# Mutating a minibinder against a DinB-like protein

Target, a DinB-like domain-containing protein from Paenibacillus: MRETFLFDLVERVRTQFLKAAESCPADQRREVPQGFNNHLHWQLGHIVTVGEGILFRLSGEPSALPESYGALFSNGTRPSEWTQEPPSWETLVAQLNEQTARMRTVLAGRMDAPARENFLSMQTVDELLTGVIMHESHHAGTVKAMLRVLPIESK

Starting binder, 64 residues: MTEAEKIFLRAIRTGIMSREDLIELVRNFAKEDGQPPFDEPYFEDYPETMEEVFKELKKYLNAN

Predicted complex (target, then binder):
Amino acid sequence: MRETFLFDLVERVRTQFLKAAESCPADQRREVPQGFNNHLHWQLGHIVTVGEGILFRLSGEPSALPESYGALFSNGTRPSEWTQEPPSWETLVAQLNEQTARMRTVLAGRMDAPARENFLSMQTVDELLTGVIMHESHHAGTVKAMLRVLPIESK
Amino acid sequence: MTEAEKIFLRAIRTGIMSREDLIELVRNFAKEDGQPPFDEPYFEDYPETMEEVFKELKKYLNAN
């Protein structure tokens, strides 16, 4: 089944992103690397927040995430402007893993279904998934770039 | 239609993305995220990561 391949790729990219981010020591996850406007903790929140929008809201499904995530993690937000504490790293990891499992259940058989709003002018659920795949691969690369800049050592 | 949208749609519909397209896509995504564009030294990890993922996505696109 072709949708199984696409679901597997979403999960693989999410796993690669998480593996890269989790290699960062806990005391560096909220450090804003030189030349960036956010940090790894924000990156996790951003991926789960955008993923919820692309996978579910644009497919006509309800969100399972708190509404506060928009103010914390949407495009253009940054940790220096936060007015409330973010959810924990552990909470975000759990949500990231739950999100891809829920994708398989909710979106099964819907690859040709129309998107409710165009993300990058995408028209169908399977095009939305390709958008998720490429967007998250970009952020996996961003995390790797952040790790090269952070003063990660035997601290 | 933004430049990132043009590049991405062309790639998923043709199965072709050059390295120049990848670099331009990364720059536009960083801009949309509200971050400054990365300097050239940071592109080593971006294009490679996205290029590998696109190769896998291309298998879906080509297996029509």

The site is mostly helical, spanning target residues R2 to Q16 and D126 to R148, with neighbouring loops around F36, N75 and L120. All structures and binding changes here are computed, and none was checked by experiment. Each variant alters the template, the best binder so far.

## D45->E + Y60->E

What do two glutamates do in helix 3?

Prediction: The modelled interaction gets weaker, with no reliable placement of the binder. D45 formed a salt bridge with target R148, while Y60 lay against target R2, F5 and L6 and hydrogen-bonded to D126. Either mutation could be responsible.

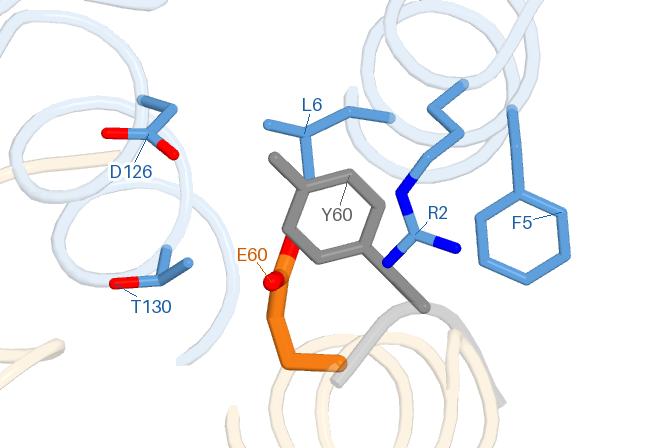
Y60->E overlaid on the template near target F5 and D126, with the old side chain gray, the new orange and target residues blue. The close-ups each come from a single predicted structure, whose polar contacts are dashed; the text counts only contacts that most of the models share.

## D33->E + L57->F + Y60->W

Can helices 2 and 3 take larger side chains?

Prediction: Binding is much less likely, by the model, and the pose is uncertain. D33 hydrogen-bonded to target H138 and H139, and L57 sat against target L9, T130 and M134. Extra bulk there or at Y60 may crowd the interface.

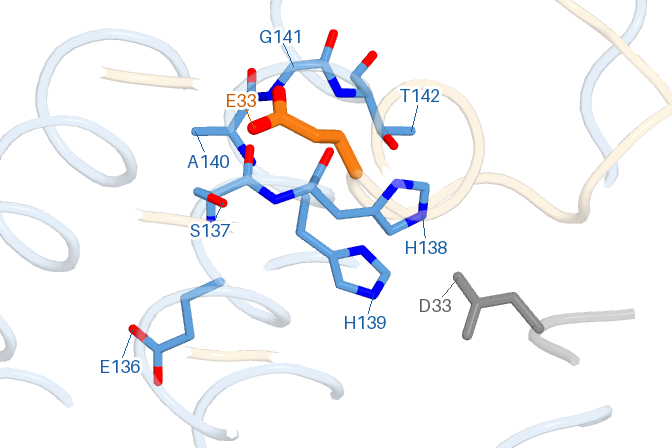
D33->E overlaid on the template near target H138 and H139.

## G34->Q

What if this loop glycine gains a side chain?

Prediction: The mutation is predicted to be harmful, leaving no dependable pose. G34 only grazed target N37, so contacts explain little. The loop may need glycine's backbone freedom.

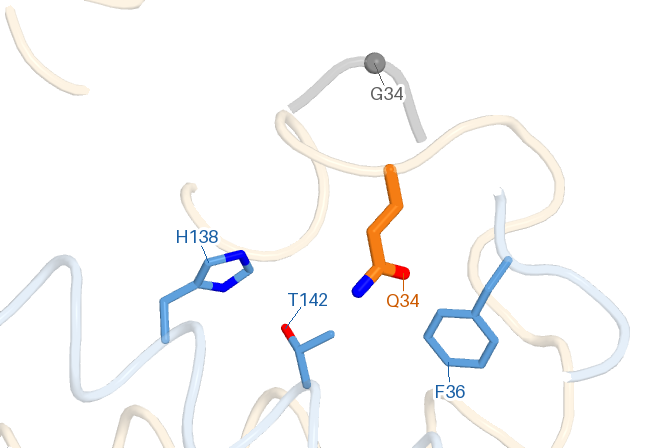
G34->Q overlaid on the template near target F36 and H138.

## F54->R + E56->P

How does helix 3 respond to arginine and proline?

Prediction: This variant is expected to be a weaker binder, with unresolved placement. F54 touched target M134, and E56 target L9. Charge beside methionine and proline within a helix are both plausible liabilities.

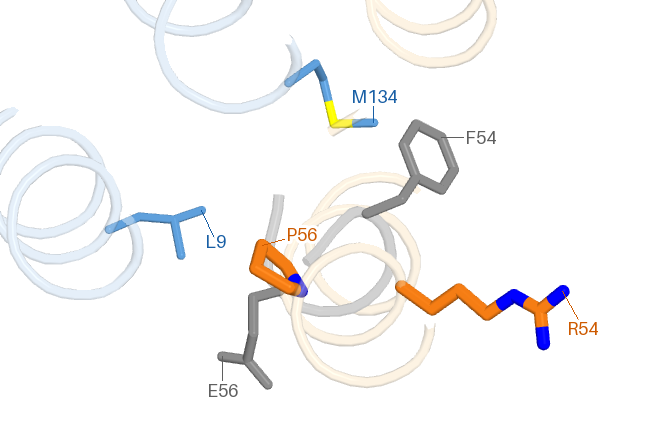
F54->R + E56->P overlaid on the template near target M134 and L9.

## F29->W

What does a larger ring do in helix 2?

Prediction: The modelled interaction gets much stronger. Phenylalanine contacted target H138, whereas tryptophan covers M134 and H135 too, suggesting that its broad ring fills unused space. Binder N64 also gains a hydrogen bond to target R2. W29 joins the template.

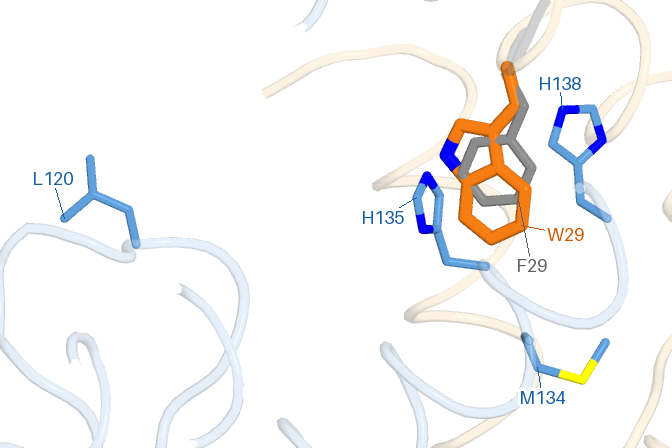
F29->W with target L120, M134, H135 and H138.

## Y42->Q + Y46->H + E56->R

What follows from changing one loop residue and two in helix 3?

Prediction: The set is predicted to diminish binding sharply, and no convincing pose emerges. Both tyrosines rested on target A145, with Y46 also on G141. E56 lay against target L9 and R12, where another arginine might be repelled, though the causes cannot be separated.

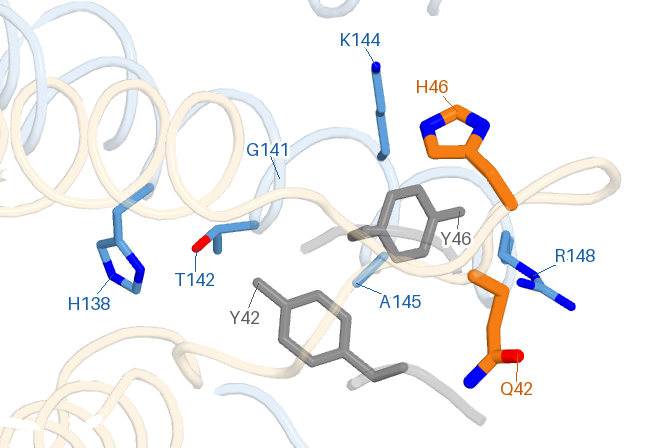
Y42->Q + Y46->H overlaid on the template near target G141 and A145.

## A30->N

How does an amide fare at this helix 2 position?

Prediction: It is predicted to be helpful. Alanine hardly reached target H138, while asparagine hydrogen-bonds to it, a likely source of the gain. Binder L57 adds contact with target I133, although the N64 bond disappears. N30 is kept.

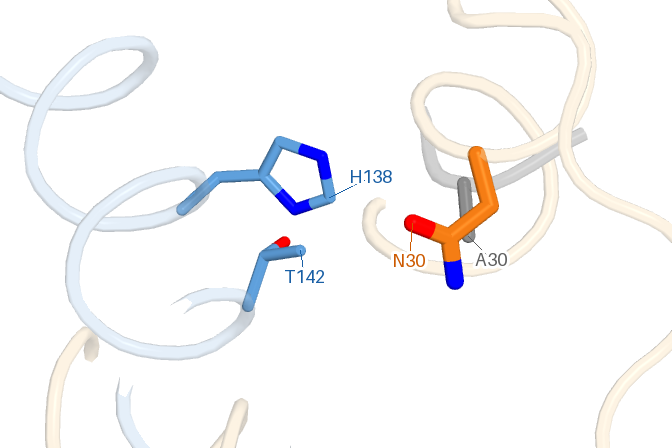
A30->N with target H138 and T142.

## M50->L

Are these two hydrophobic residues interchangeable in helix 3?

Prediction: Leucine is expected to give a far weaker binder. Methionine spanned target M134, S137 and H138, but the shorter, branched leucine misses H138. Binder Q35 and P36 also lose contacts with target N37. Reach and flexibility seem to matter here.

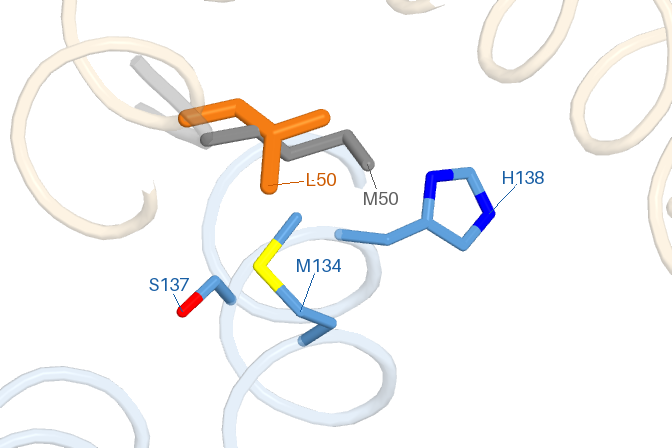
M50->L with target M134, S137 and H138.

## F8->M + L9->R

What happens when these helix 1 neighbours change together?

Prediction: The pair is predicted to boost binding. F8 touched target M122, T130, G131 and M134; methionine keeps M122 and M134 and trades the others for L120. Arginine replaces leucine's contact on target M122 with a hydrogen bond to the S121 backbone. Binder E5, I12 and W29 also gain contacts on this loop. Both mutations are kept and share the credit.

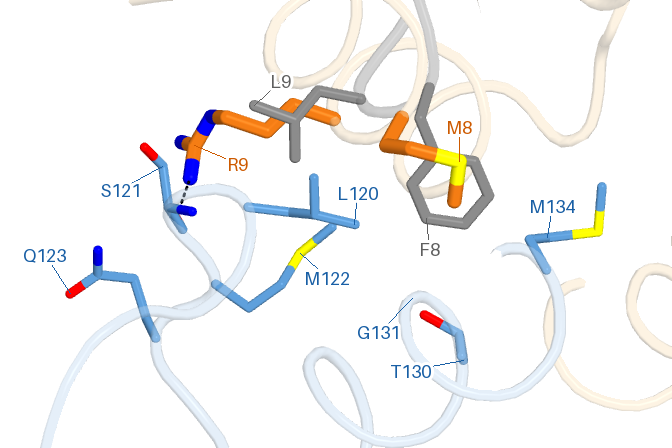
F8->M + L9->R with target L120, S121, M122 and M134.

## V26->A + F38->L + Y60->E

What is the effect of smaller residues in helix 2, the following loop and helix 3?

Prediction: The variant is less likely to bind, by the model. Position 26 still skims target H138, and position 38 still meets target F36. E60 forms a salt bridge with target R2 but gives up tyrosine's contacts with L6 and D126, possibly a poor exchange.

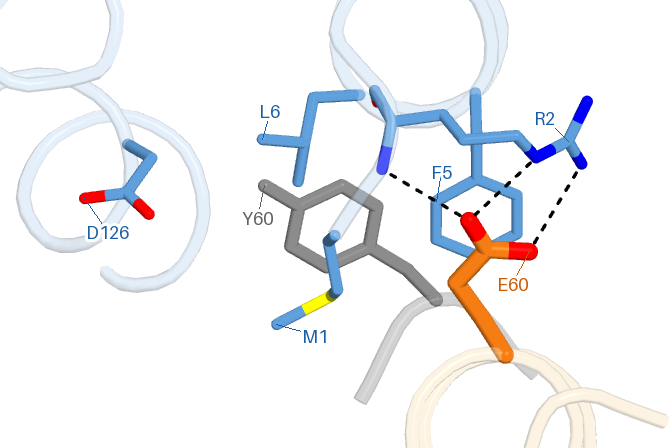
Y60->E with target R2, F5, L6 and D126.

## Y46->Q + Y60->E

Can helix 3 do without these two tyrosines?

Prediction: The modelled interaction gets much weaker. Y46 covered target H138, G141, T142 and A145, while glutamine retains only G141. E60 again pairs with target R2 and loses L6 and D126, and binder D33 loses its bond to target H138. Every variant containing E60 has fared worse, though none isolates it.

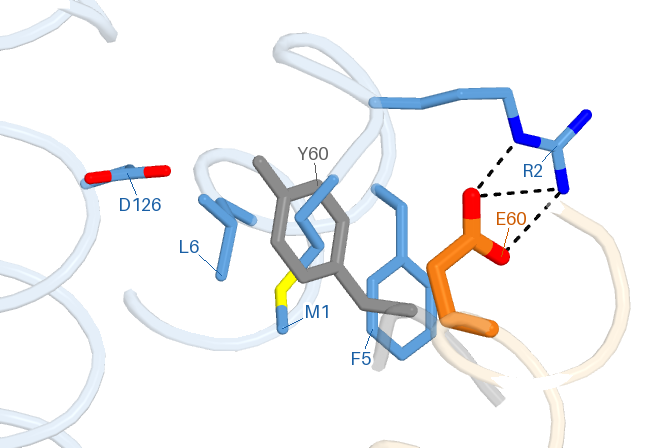
Y60->E with target M1, R2, F5 and D126.

## I12->V + V26->A + Y46->Q

What about one smaller side chain in each helix?

Prediction: This combination is expected to be a stronger binder. V12 keeps isoleucine's contacts with target M122 and E127 but drops T130, and A26 remains marginal. Q46 now touches target H138 and G141 and hydrogen-bonds to T142, so glutamine's fit appears to depend on context. Binder R9 and D33 each lose a hydrogen bond, and contacts alone do not account for the gain. All three mutations carry forward.

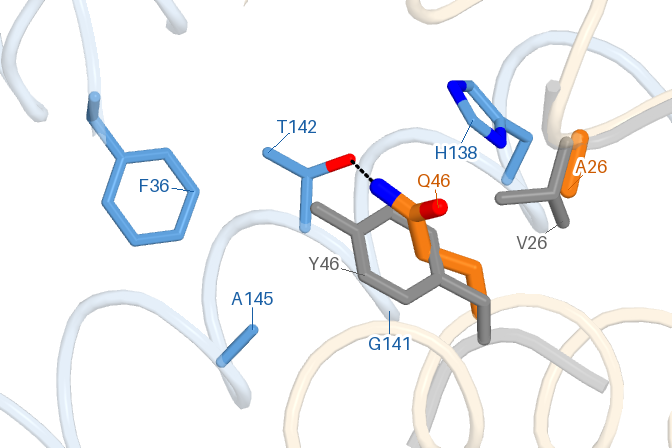
Y46->Q and V26->A with target H138, G141 and T142.

## L57->Q

Does a polar residue of similar size suit this helix 3 position?

Prediction: It is predicted to be very harmful, with no trustworthy pose. Leucine nestled among target L9, T130, I133 and M134. This largely nonpolar patch probably offers an amide too few hydrogen-bond partners.

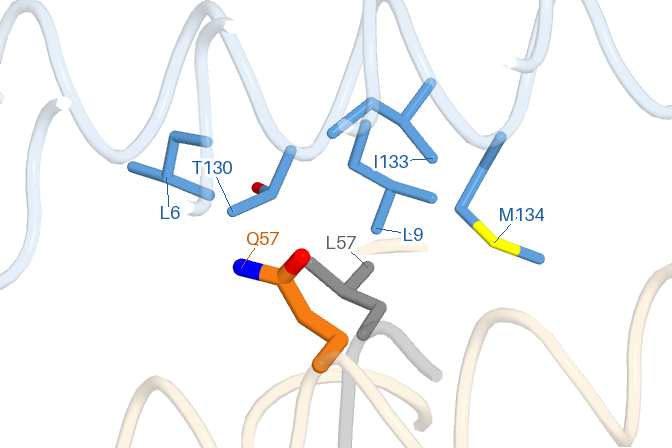
L57->Q overlaid on the template near target L9, I133 and M134.

## D45->E

What does one extra methylene do early in helix 3?

Prediction: It is predicted to diminish binding greatly. The salt bridge to target R148 survives, but aspartate's contacts with K144 and A145 vanish, and binder W29 leaves target L120. With charge unchanged, the shorter side chain apparently fits more closely.

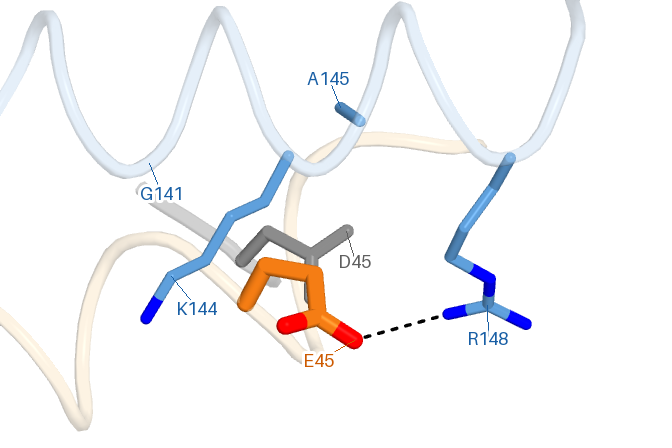
D45->E with target K144, A145 and R148.

## M8->D + L22->T + N30->D

How do more polar residues fare in helices 1 and 2?

Prediction: The variant is far less likely to bind, by the model, and its placement is unreliable. L22 and N30 made only slight contact in this template, whereas M8 lay on target L120, M122 and M134. Burying a charge there is a plausible but unisolated cause.

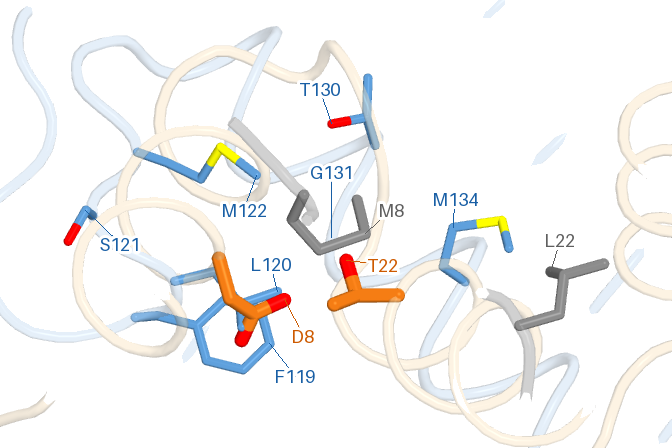
M8->D and L22->T overlaid on the template near target L120, M122 and M134.

## N28->Y + L61->I

What comes of a ring in helix 2 and an isomer swap in helix 3?

Prediction: The modelled interaction gets stronger. N28 had no consistent target contact, but tyrosine settles against target L120, perhaps shielding its nonpolar surface. I61 loses leucine's faint touch on target T130. Binder E32 and T49 gain hydrogen bonds to target N75 and K144 respectively, while a few packing contacts disappear. Both mutations are kept, their separate effects unknown.

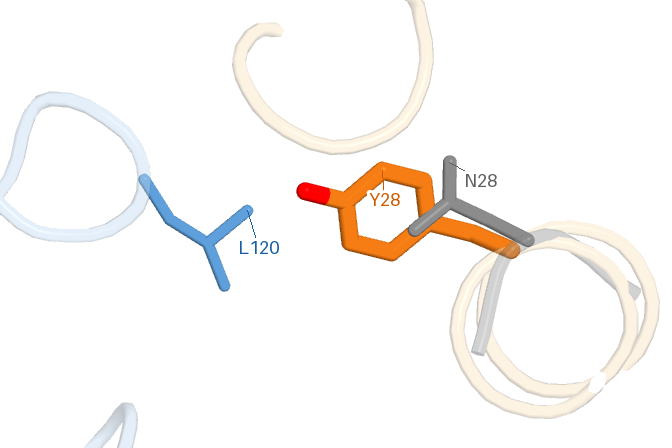
N28->Y with target L120.

## The resulting design

The best design carries F8->M + L9->R + I12->V + V26->A + N28->Y + F29->W + A30->N + Y46->Q + L61->I. It has a confidently modelled interface and is expected to be a much stronger binder than the start.

Final sequence: MTEAEKIMRRAVRTGIMSREDLIELARYWNKEDGQPPFDEPYFEDQPETMEEVFKELKKYINAN

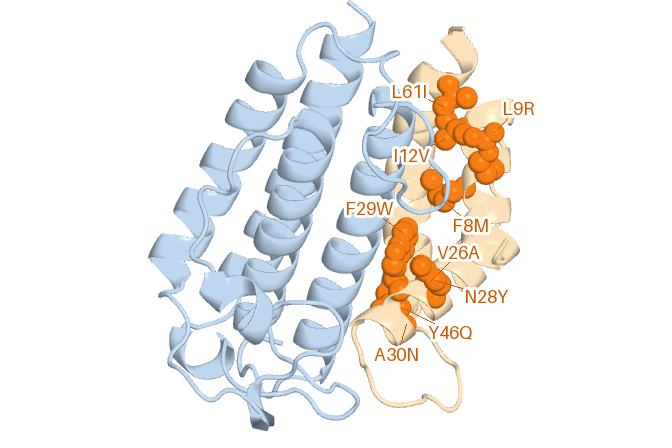
The final complex, with the target pale blue, the binder pale orange and mutated side chains as orange spheres.

## What the predictions favor

The predictions favor nonpolar coverage around target M134 and H138: a broad ring at binder position 29, flexible methionine at 50 and leucine at 57. Binder M8 and Y28 extend this coverage to target L120, though each arrived with another mutation.

Polar contacts appear to need the proper reach, with binder N30 meeting target H138, D33 meeting H46 and H139, and a short aspartate at 45 meeting R148. Tyrosine seems preferred at binder position 60, against target F5, L6 and D126.

The single mutations argue against glutamine at binder positions 34 and 57, leucine at 50 and glutamate at 45. Combined mutations cast less certain doubt on glutamate at 60, charges at 8 and 54, and proline within helix 3.